Interviewer: The target is a VanZ family protein from Neisseria. What is the site like?

Designer: It is mostly helical, with aromatic, aliphatic and positively charged side chains. All structures and binding outcomes here are computed, not measured.

Interviewer: The target sequence is: MLTPTIPRNRWLLFSVLWLTAMLYQLLQESSGGTAPFPHFDKIAHFAIFFAQFWLLSKIWLNERYNIPIRSLVITAVCLAAVTETAQALFTNTRQGDWLDAIADIAGATTALWLAQKVQNAHRNI

The starting design, an 84-residue minibinder with two helices, is: DEKAEEAEEELDELEEEYDDEMISMIAFFLLIVASSSSSSSSHHHHTHDILMFAFIIFVFFFFFSTFKFVFKIEKRAKKKKEEQ

Modelled complex:
Amino acid sequence: MLTPTIPRNRWLLFSVLWLTAMLYQLLQESSGGTAPFPHFDKIAHFAIFFAQFWLLSKIWLNERYNIPIRSLVITAVCLAAVTETAQALFTNTRQGDWLDAIADIAGATTALWLAQKVQNAHRNI
Amino acid sequence: DEKAEEAEEELDELEEEYDDEMISMIAFFLLIVASSSSSSSSHHHHTHDILMFAFIIFVFFFFFSTFKFVFKIEKRAKKKKEEQ
Repeated sequence: MLTPTIPRNRWLLFSVLWLTAMLYQLLQESSGGTAPFPHFDKIAHFAIFFAQFWLLSKIWLNERYNIPIRSLVITAVCLAAVTETAQALFTNTRQGDWLDAIADIAGATTALWLAQKVQNAHRNI
Repeated sequence: DEKAEEAEEELDELEEEYDDEMISMIAFFLLIVASSSSSSSSHHHHTHDILMFAFIIFVFFFFFSTFKFVFKIEKRAKKKKEEQ
């Protein structure tokens, strides 16, 4: 079972827009530019995945539906693998750096954890 | 009954307020990105740094606003459960 029916609301639109922005940032990194501070890349990975998966969870939270946690976790792992592969193909400085994938997954799981708290709060009302 | 309806309406209003803040922030950030794309060809070094800094500020605000919202709604749900 891949995913349940995806509600069509504004949060789906925002999720798609954020995904587009994430992919754009990936291309910008491969084109060069300077980080504003050390370890910006790790913070950016966490923050991007946090925002992405919070927006995705809002799709179901907005309708008071159950969040498809299993599907979203699988998506997070797949997306992290894809972004690691893309970055490895365009930069040599990231070869063997597992911390980016950890930051991606940490961001996603933090967002899903917070979203489940909201889901549980909805059920308790 | 009246208390249950009032509590539900209060939580809906809190969530609406949060949603409005997030939509405004996302729209503002997307506007900044679009403006940077229009002018980036002539000043890409400075535009890139400003965009990255703005991105961090918006994500930081995003994170804290979300945490604050979750804390508020969880507190309200706990209070209602204790009143049962």

In the first trial, is the binder's I26F variant predicted to bind worse than this design?

Designer: No, far better. Ile26, in the binder's first helix, touches only target Phe14, while phenylalanine also reaches target Trp18 and Leu55. The larger ring probably fills that hydrophobic patch more completely. This becomes the current lead, which each trial builds on unless something better replaces it.

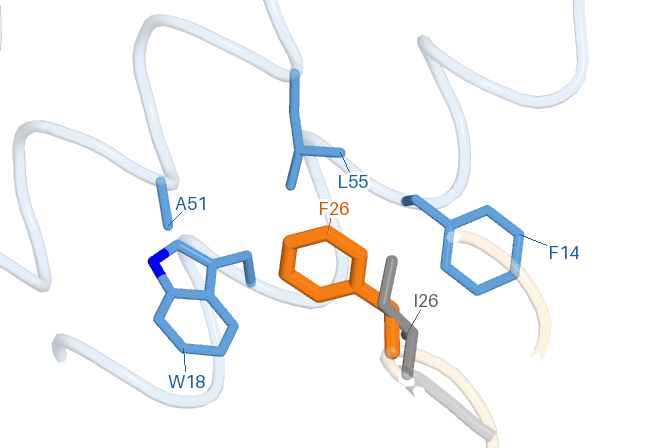
I26F is shown with the old side chain gray, the new one orange, and target Phe14, Trp18 and Leu55 blue. Throughout, dashed lines are the polar contacts of just the one model drawn; only those that persist from model to model count as bonds in the text.

Interviewer: Is predicted binding gained or reduced with E15Q+D20Y+F55E?

Designer: Greatly reduced. Binder Gln15 keeps a hydrogen bond to target His122 but loses the salt bridges to target Lys58 and Arg64. Binder Tyr20 finds no lasting partner. In the second helix, binder Glu55 trades nonpolar contact with target Phe40, Ala44 and Ile48 for a hydrogen bond to target Gln25. Either loss could matter.

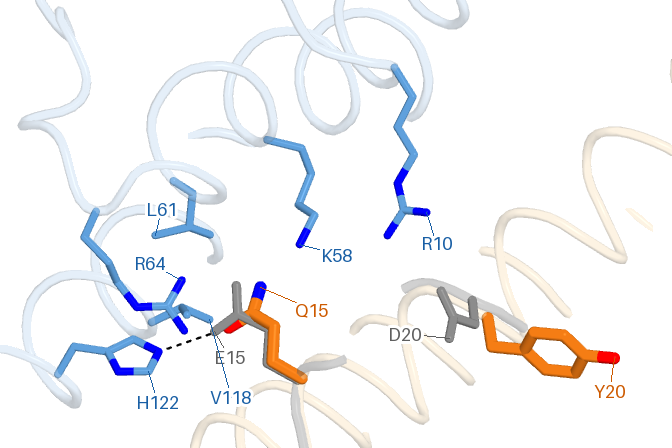
E15Q and D20Y are shown with target Arg10, Lys58, Arg64 and His122.

Interviewer: Would A7E+E15L+M52R be expected to bind less well than the current lead?

Designer: Yes, much weaker binding is predicted. The binder cannot be placed reliably, so its new contacts are unknown. Plausibly, charges suit neither binder position 7, against target Ile125, nor 52, against target Pro36 and Phe40. Binder Leu15 also cannot form salt bridges.

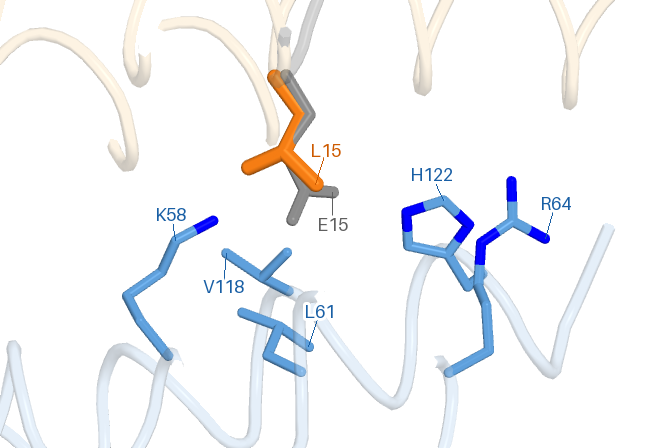
E15L is shown with target Lys58, Arg64 and His122.

Interviewer: Is F67Y likely to strengthen binding?

Designer: No, it is predicted to weaken it greatly. Binder Phe67 rests against target Thr110, Trp113 and Leu114, whereas tyrosine only grazes that leucine. Binder Ile73 also loses target Val118. The added hydroxyl may be hard to accommodate on this largely nonpolar surface.

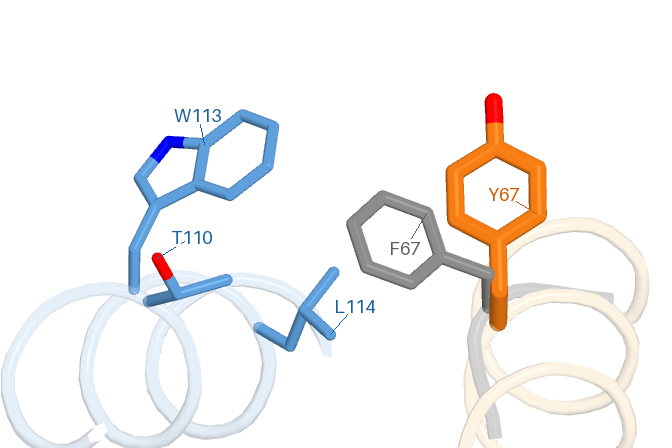
F67Y is shown with target Thr110, Trp113 and Leu114.

Interviewer: Is the D12E variant predicted to bind worse than the current lead?

Designer: Yes, worse. Binder Asp12 forms a salt bridge with target Arg64, which glutamate fails to keep, and binder Ile73 again loses target Val118. The charge is unchanged, so side-chain length probably matters here.

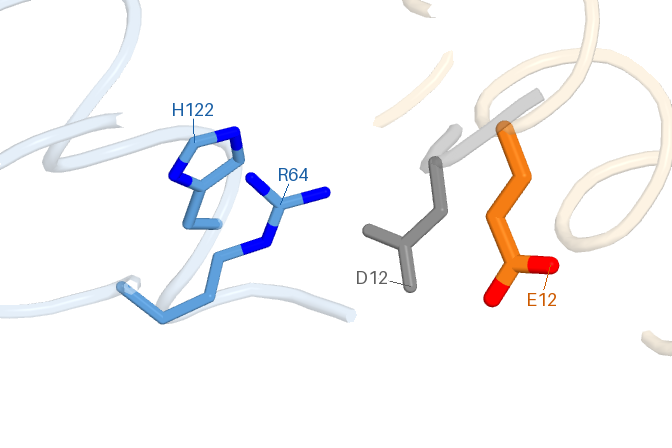
D12E is shown with target Arg64 and His122.

Interviewer: Is binding gained or reduced with F55V+F63R+E74L?

Designer: Sharply reduced, in the prediction. The binder shifts, and its Val55 meets target Phe37 and Phe40, leaving target Ala44 and Ile48. Binder Arg63 gives up the old ring's contact with target Phe46 and Phe50, and binder Leu74 loses the salt bridge to target Lys117. The effects cannot be separated.

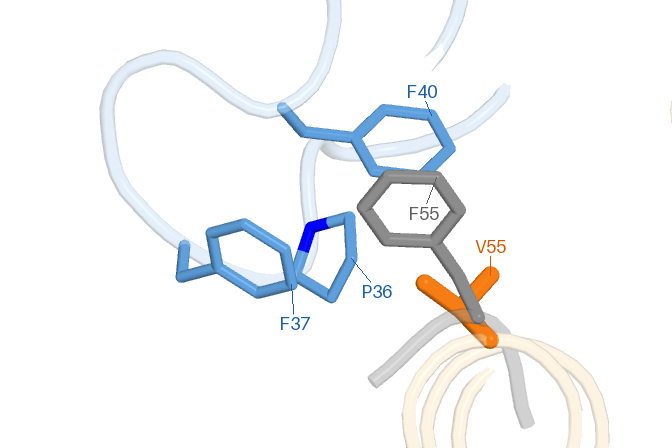
F55V is shown with target Pro36, Phe37 and Phe40, the old binder overlaid on the new pose.

Interviewer: Would weaker binding be expected from F55Y alone?

Designer: Yes, weaker binding is predicted. Tyrosine keeps target Ile48 but loses target Phe40 and Ala44. Since only a hydroxyl is added, this patch seems to prefer a wholly nonpolar ring.

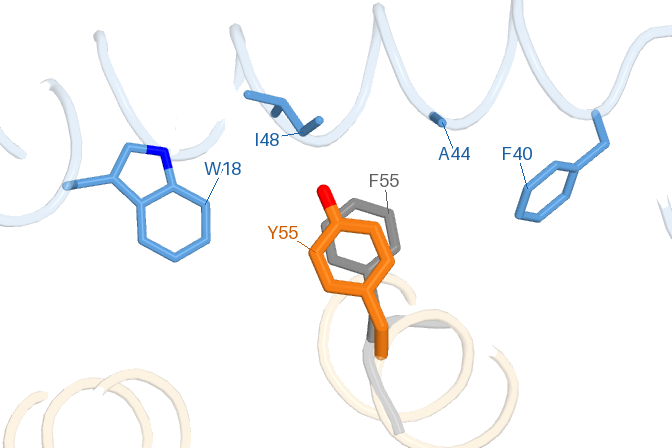
F55Y is shown with target Phe40, Ala44 and Ile48.

Interviewer: Is L11K+I23L+E74N likely to strengthen binding?

Designer: No, it is predicted to be about neutral, so the current lead stays. Binder Lys11 loses target His122 and Ile125, binder Asn74 loses the salt bridge, and binder Leu23 keeps target Arg10, Trp11 and Phe14. New contacts elsewhere, including binder Leu30 with target Phe14, may compensate.

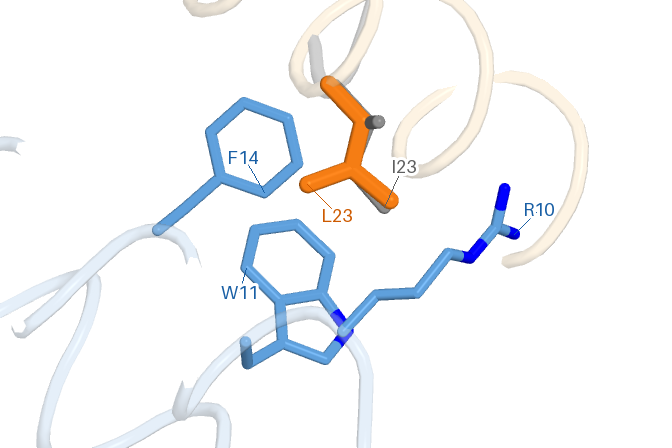
I23L is shown with target Arg10, Trp11 and Phe14.

Interviewer: Is the I23V variant predicted to bind worse?

Designer: No, it is about equivalent, and is not kept. The smaller valine still reaches target Arg10, Trp11 and Phe14, suggesting that isoleucine's extra carbon adds little.

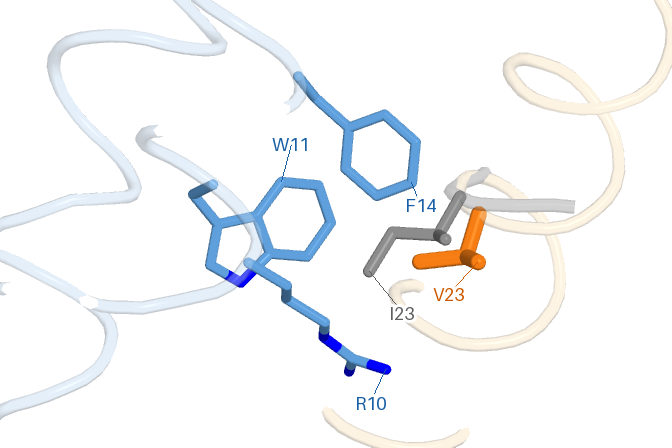
I23V is shown with target Arg10, Trp11 and Phe14.

Interviewer: Is predicted binding gained or reduced with M52F+F62L+A77Q?

Designer: Greatly reduced. Binder Phe62 lies against target Phe50, Ala51 and Trp54, but leucine keeps only the alanine. Binder Phe69 and Val70 also lose that tryptophan. Binder Phe52 exchanges target Pro36 for Gln25, while binder Gln77 stays on target Ala121. Looser packing around the tryptophan is one possible cause.

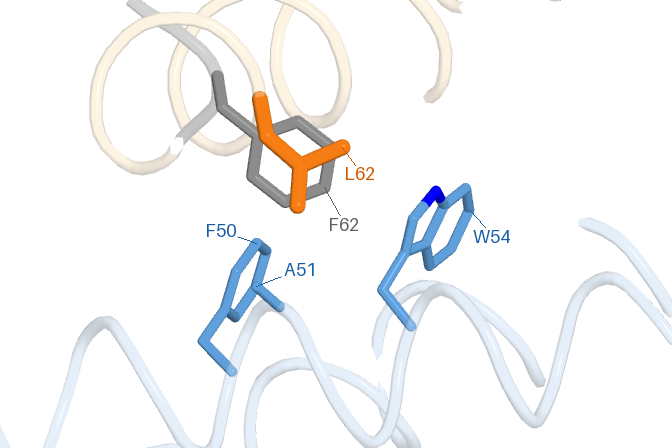
F62L is shown with target Phe50, Ala51 and Trp54.

Interviewer: Would D19L+F26Y+F55Y be expected to bind less well?

Designer: Yes, weaker binding is expected. Binder Leu19 adds packing but sacrifices aspartate's salt bridge to target Lys58. Binder Tyr26 and Tyr55 hydrogen-bond to the target backbone at Phe14 and Ala21, respectively, but the former leaves target Trp18 and Leu55, and the latter leaves its old patch. The gains apparently do not cover the losses.

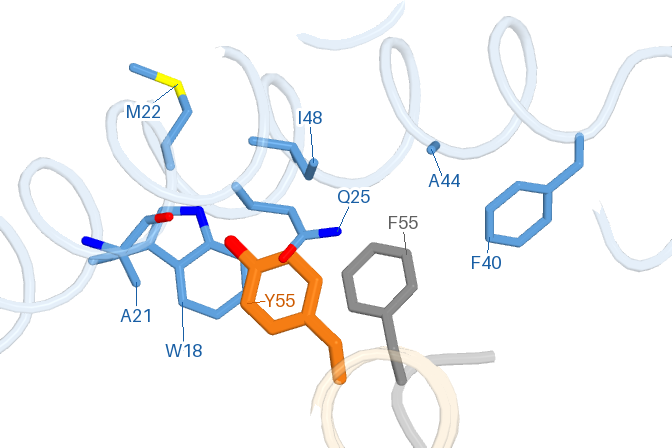
F55Y is shown with target Trp18, Ala21, Gln25, Phe40 and Ile48.

Interviewer: Is F62Y likely to strengthen binding?

Designer: No, much weaker binding is predicted. The ring stays against target Phe50 and Trp54 but loses target Ala51. That small change hardly explains so large a drop, though burying an unpaired hydroxyl might.

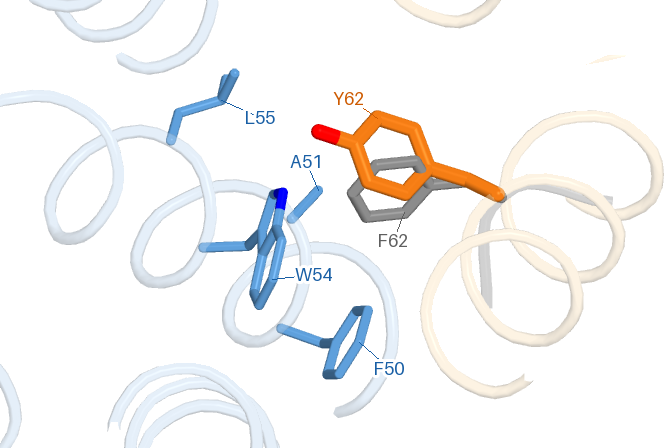
F62Y is shown with target Phe50, Ala51 and Trp54.

Interviewer: Is D19E+F29W+F63M predicted to bind worse than the current lead?

Designer: Yes, far worse. Binder Glu19 adds a salt bridge to target Arg10, and binder Met63 retains target Phe46 and Phe50. However, binder Trp29 loses phenylalanine's contact with target Trp18, and binder Ile23 and Ile73 lose contacts too. These losses may outweigh the new bridge.

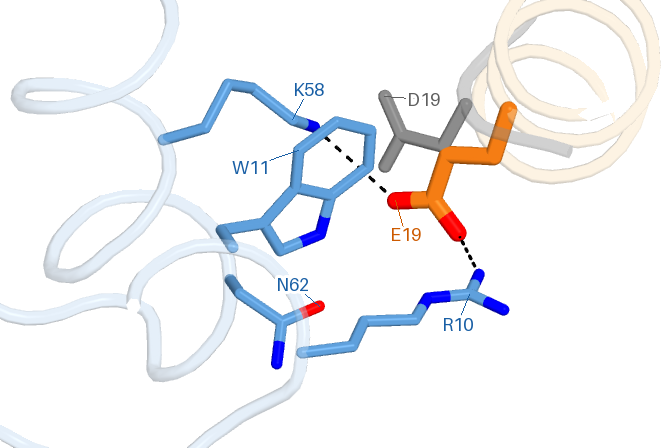
D19E is shown with target Arg10, Trp11 and Lys58.

Interviewer: Is binding gained or reduced with L11I+F55R+F69L?

Designer: The prediction is a large reduction. Binder Ile11 loses target His122, binder Leu69 loses target Trp54, and binder Arg55 abandons its hydrophobic patch to hydrogen-bond with target Gln25. The bridge from binder Glu15 to target Lys58 also breaks, so several causes are possible.

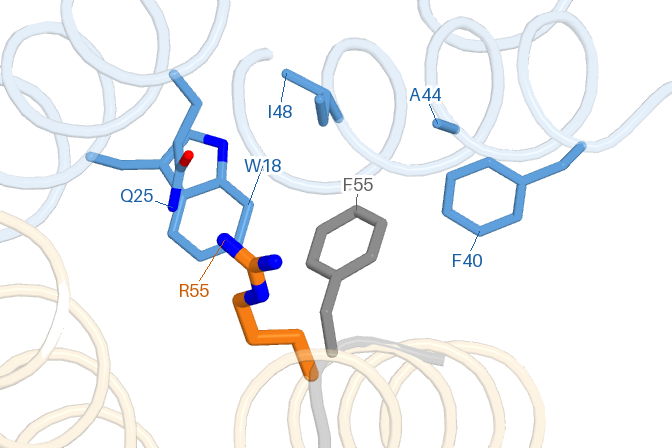
F55R is shown with target Gln25, Phe40, Ala44 and Ile48.

Interviewer: Would I23T+L30F+F63I be expected to bind less well?

Designer: No, better binding is predicted, and this becomes the current lead. Binder Thr23 loses target Trp11 but gains a hydrogen bond to target Arg10. Binder Phe30 spans target Phe14, Leu17 and Trp18, where leucine met only Leu17. Binder Ile63 keeps target Phe50 and swaps target Phe46 for Ala47. Broader aromatic packing and the hydrogen bond may both help, but no edit is isolated.

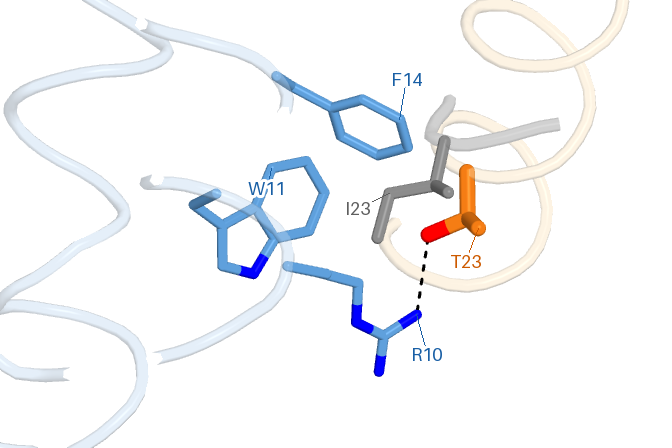
I23T is shown with target Arg10, Trp11 and Phe14.

Interviewer: Is K80Y likely to strengthen binding?

Designer: No, the predicted effect is about neutral, and it is not kept. Near the end of the binder's second helix, either side chain leans on target Ile125, so the ring seems to add little.

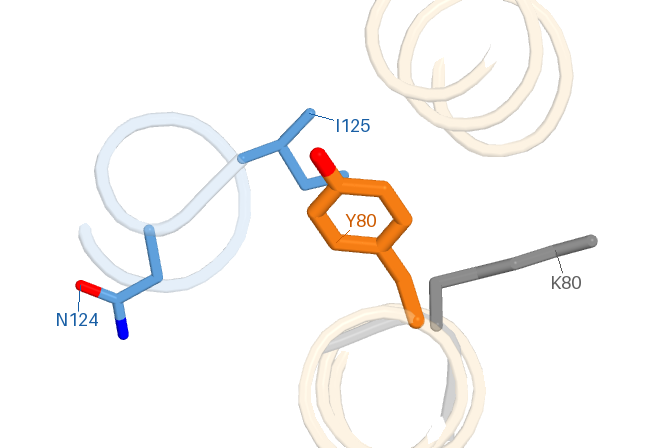
K80Y is shown with target Asn124 and Ile125.

Interviewer: Is H48Y+F62W+E74Y predicted to bind worse than the current lead?

Designer: Yes, far worse. Binder Tyr48 only brushes target Gln28, where histidine had no lasting partner, and binder Tyr74 forfeits the salt bridge to target Lys117. Binder Trp62 additionally reaches target Leu55, but binder Phe30 loses target Phe14 and Trp18. The bulkier tryptophan may disturb neighboring packing.

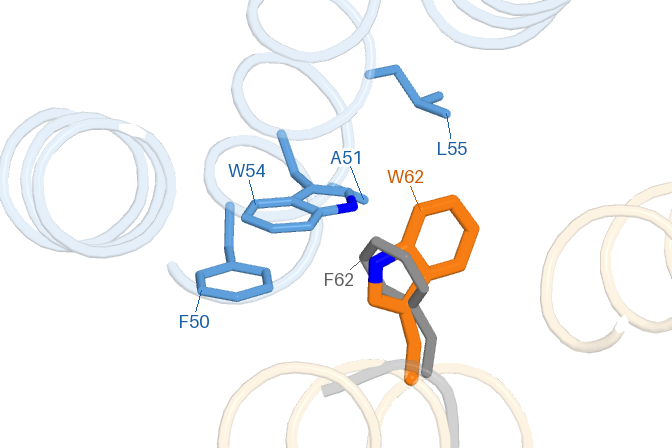
F62W is shown with target Phe50, Ala51, Trp54 and Leu55.

Interviewer: Which design is best overall?

Designer: The one carrying I23T+I26F+L30F+F63I, predicted to bind far better than the start, with a confidently modelled interface. Its sequence is: DEKAEEAEEELDELEEEYDDEMTSMFAFFFLIVASSSSSSSSHHHHTHDILMFAFIIFVFFFIFSTFKFVFKIEKRAKKKKEEQ

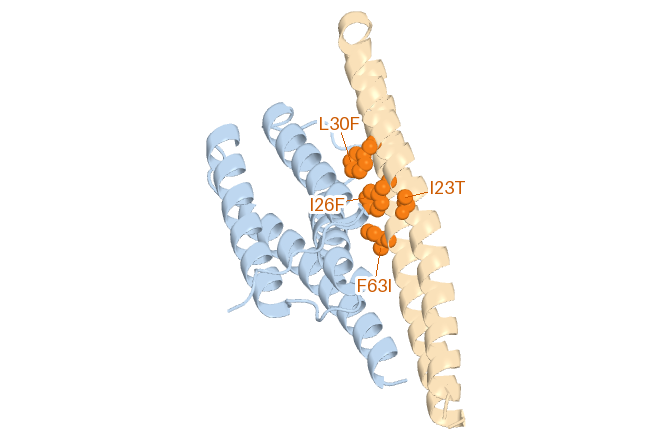
The final complex is shown with the target pale blue, the binder pale orange and the changed side chains as orange spheres.

Interviewer: What does this target want from a binder?

Designer: The predictions favor a hydrophobic core flanked by acidic side chains. On the binder's first helix, they favor Phe26 against target Phe14, Trp18 and Leu55. Binder Phe30, Thr23 and Ile63 are supported only as a group, and position 23 also tolerates valine. Binder Asp12, Glu15 and Asp19 pair with the target's Lys58 and Arg64 patch.

On the second helix, the predictions favor phenylalanine at binder positions 55, 62 and 67, facing target Ile48, Trp54 and Leu114, respectively. They argue against tyrosine at any of those three, and against lengthening binder Asp12. Combined edits argue, less firmly, against adding charge at binder position 55, resizing the side chain at 62, or removing the acid at 15.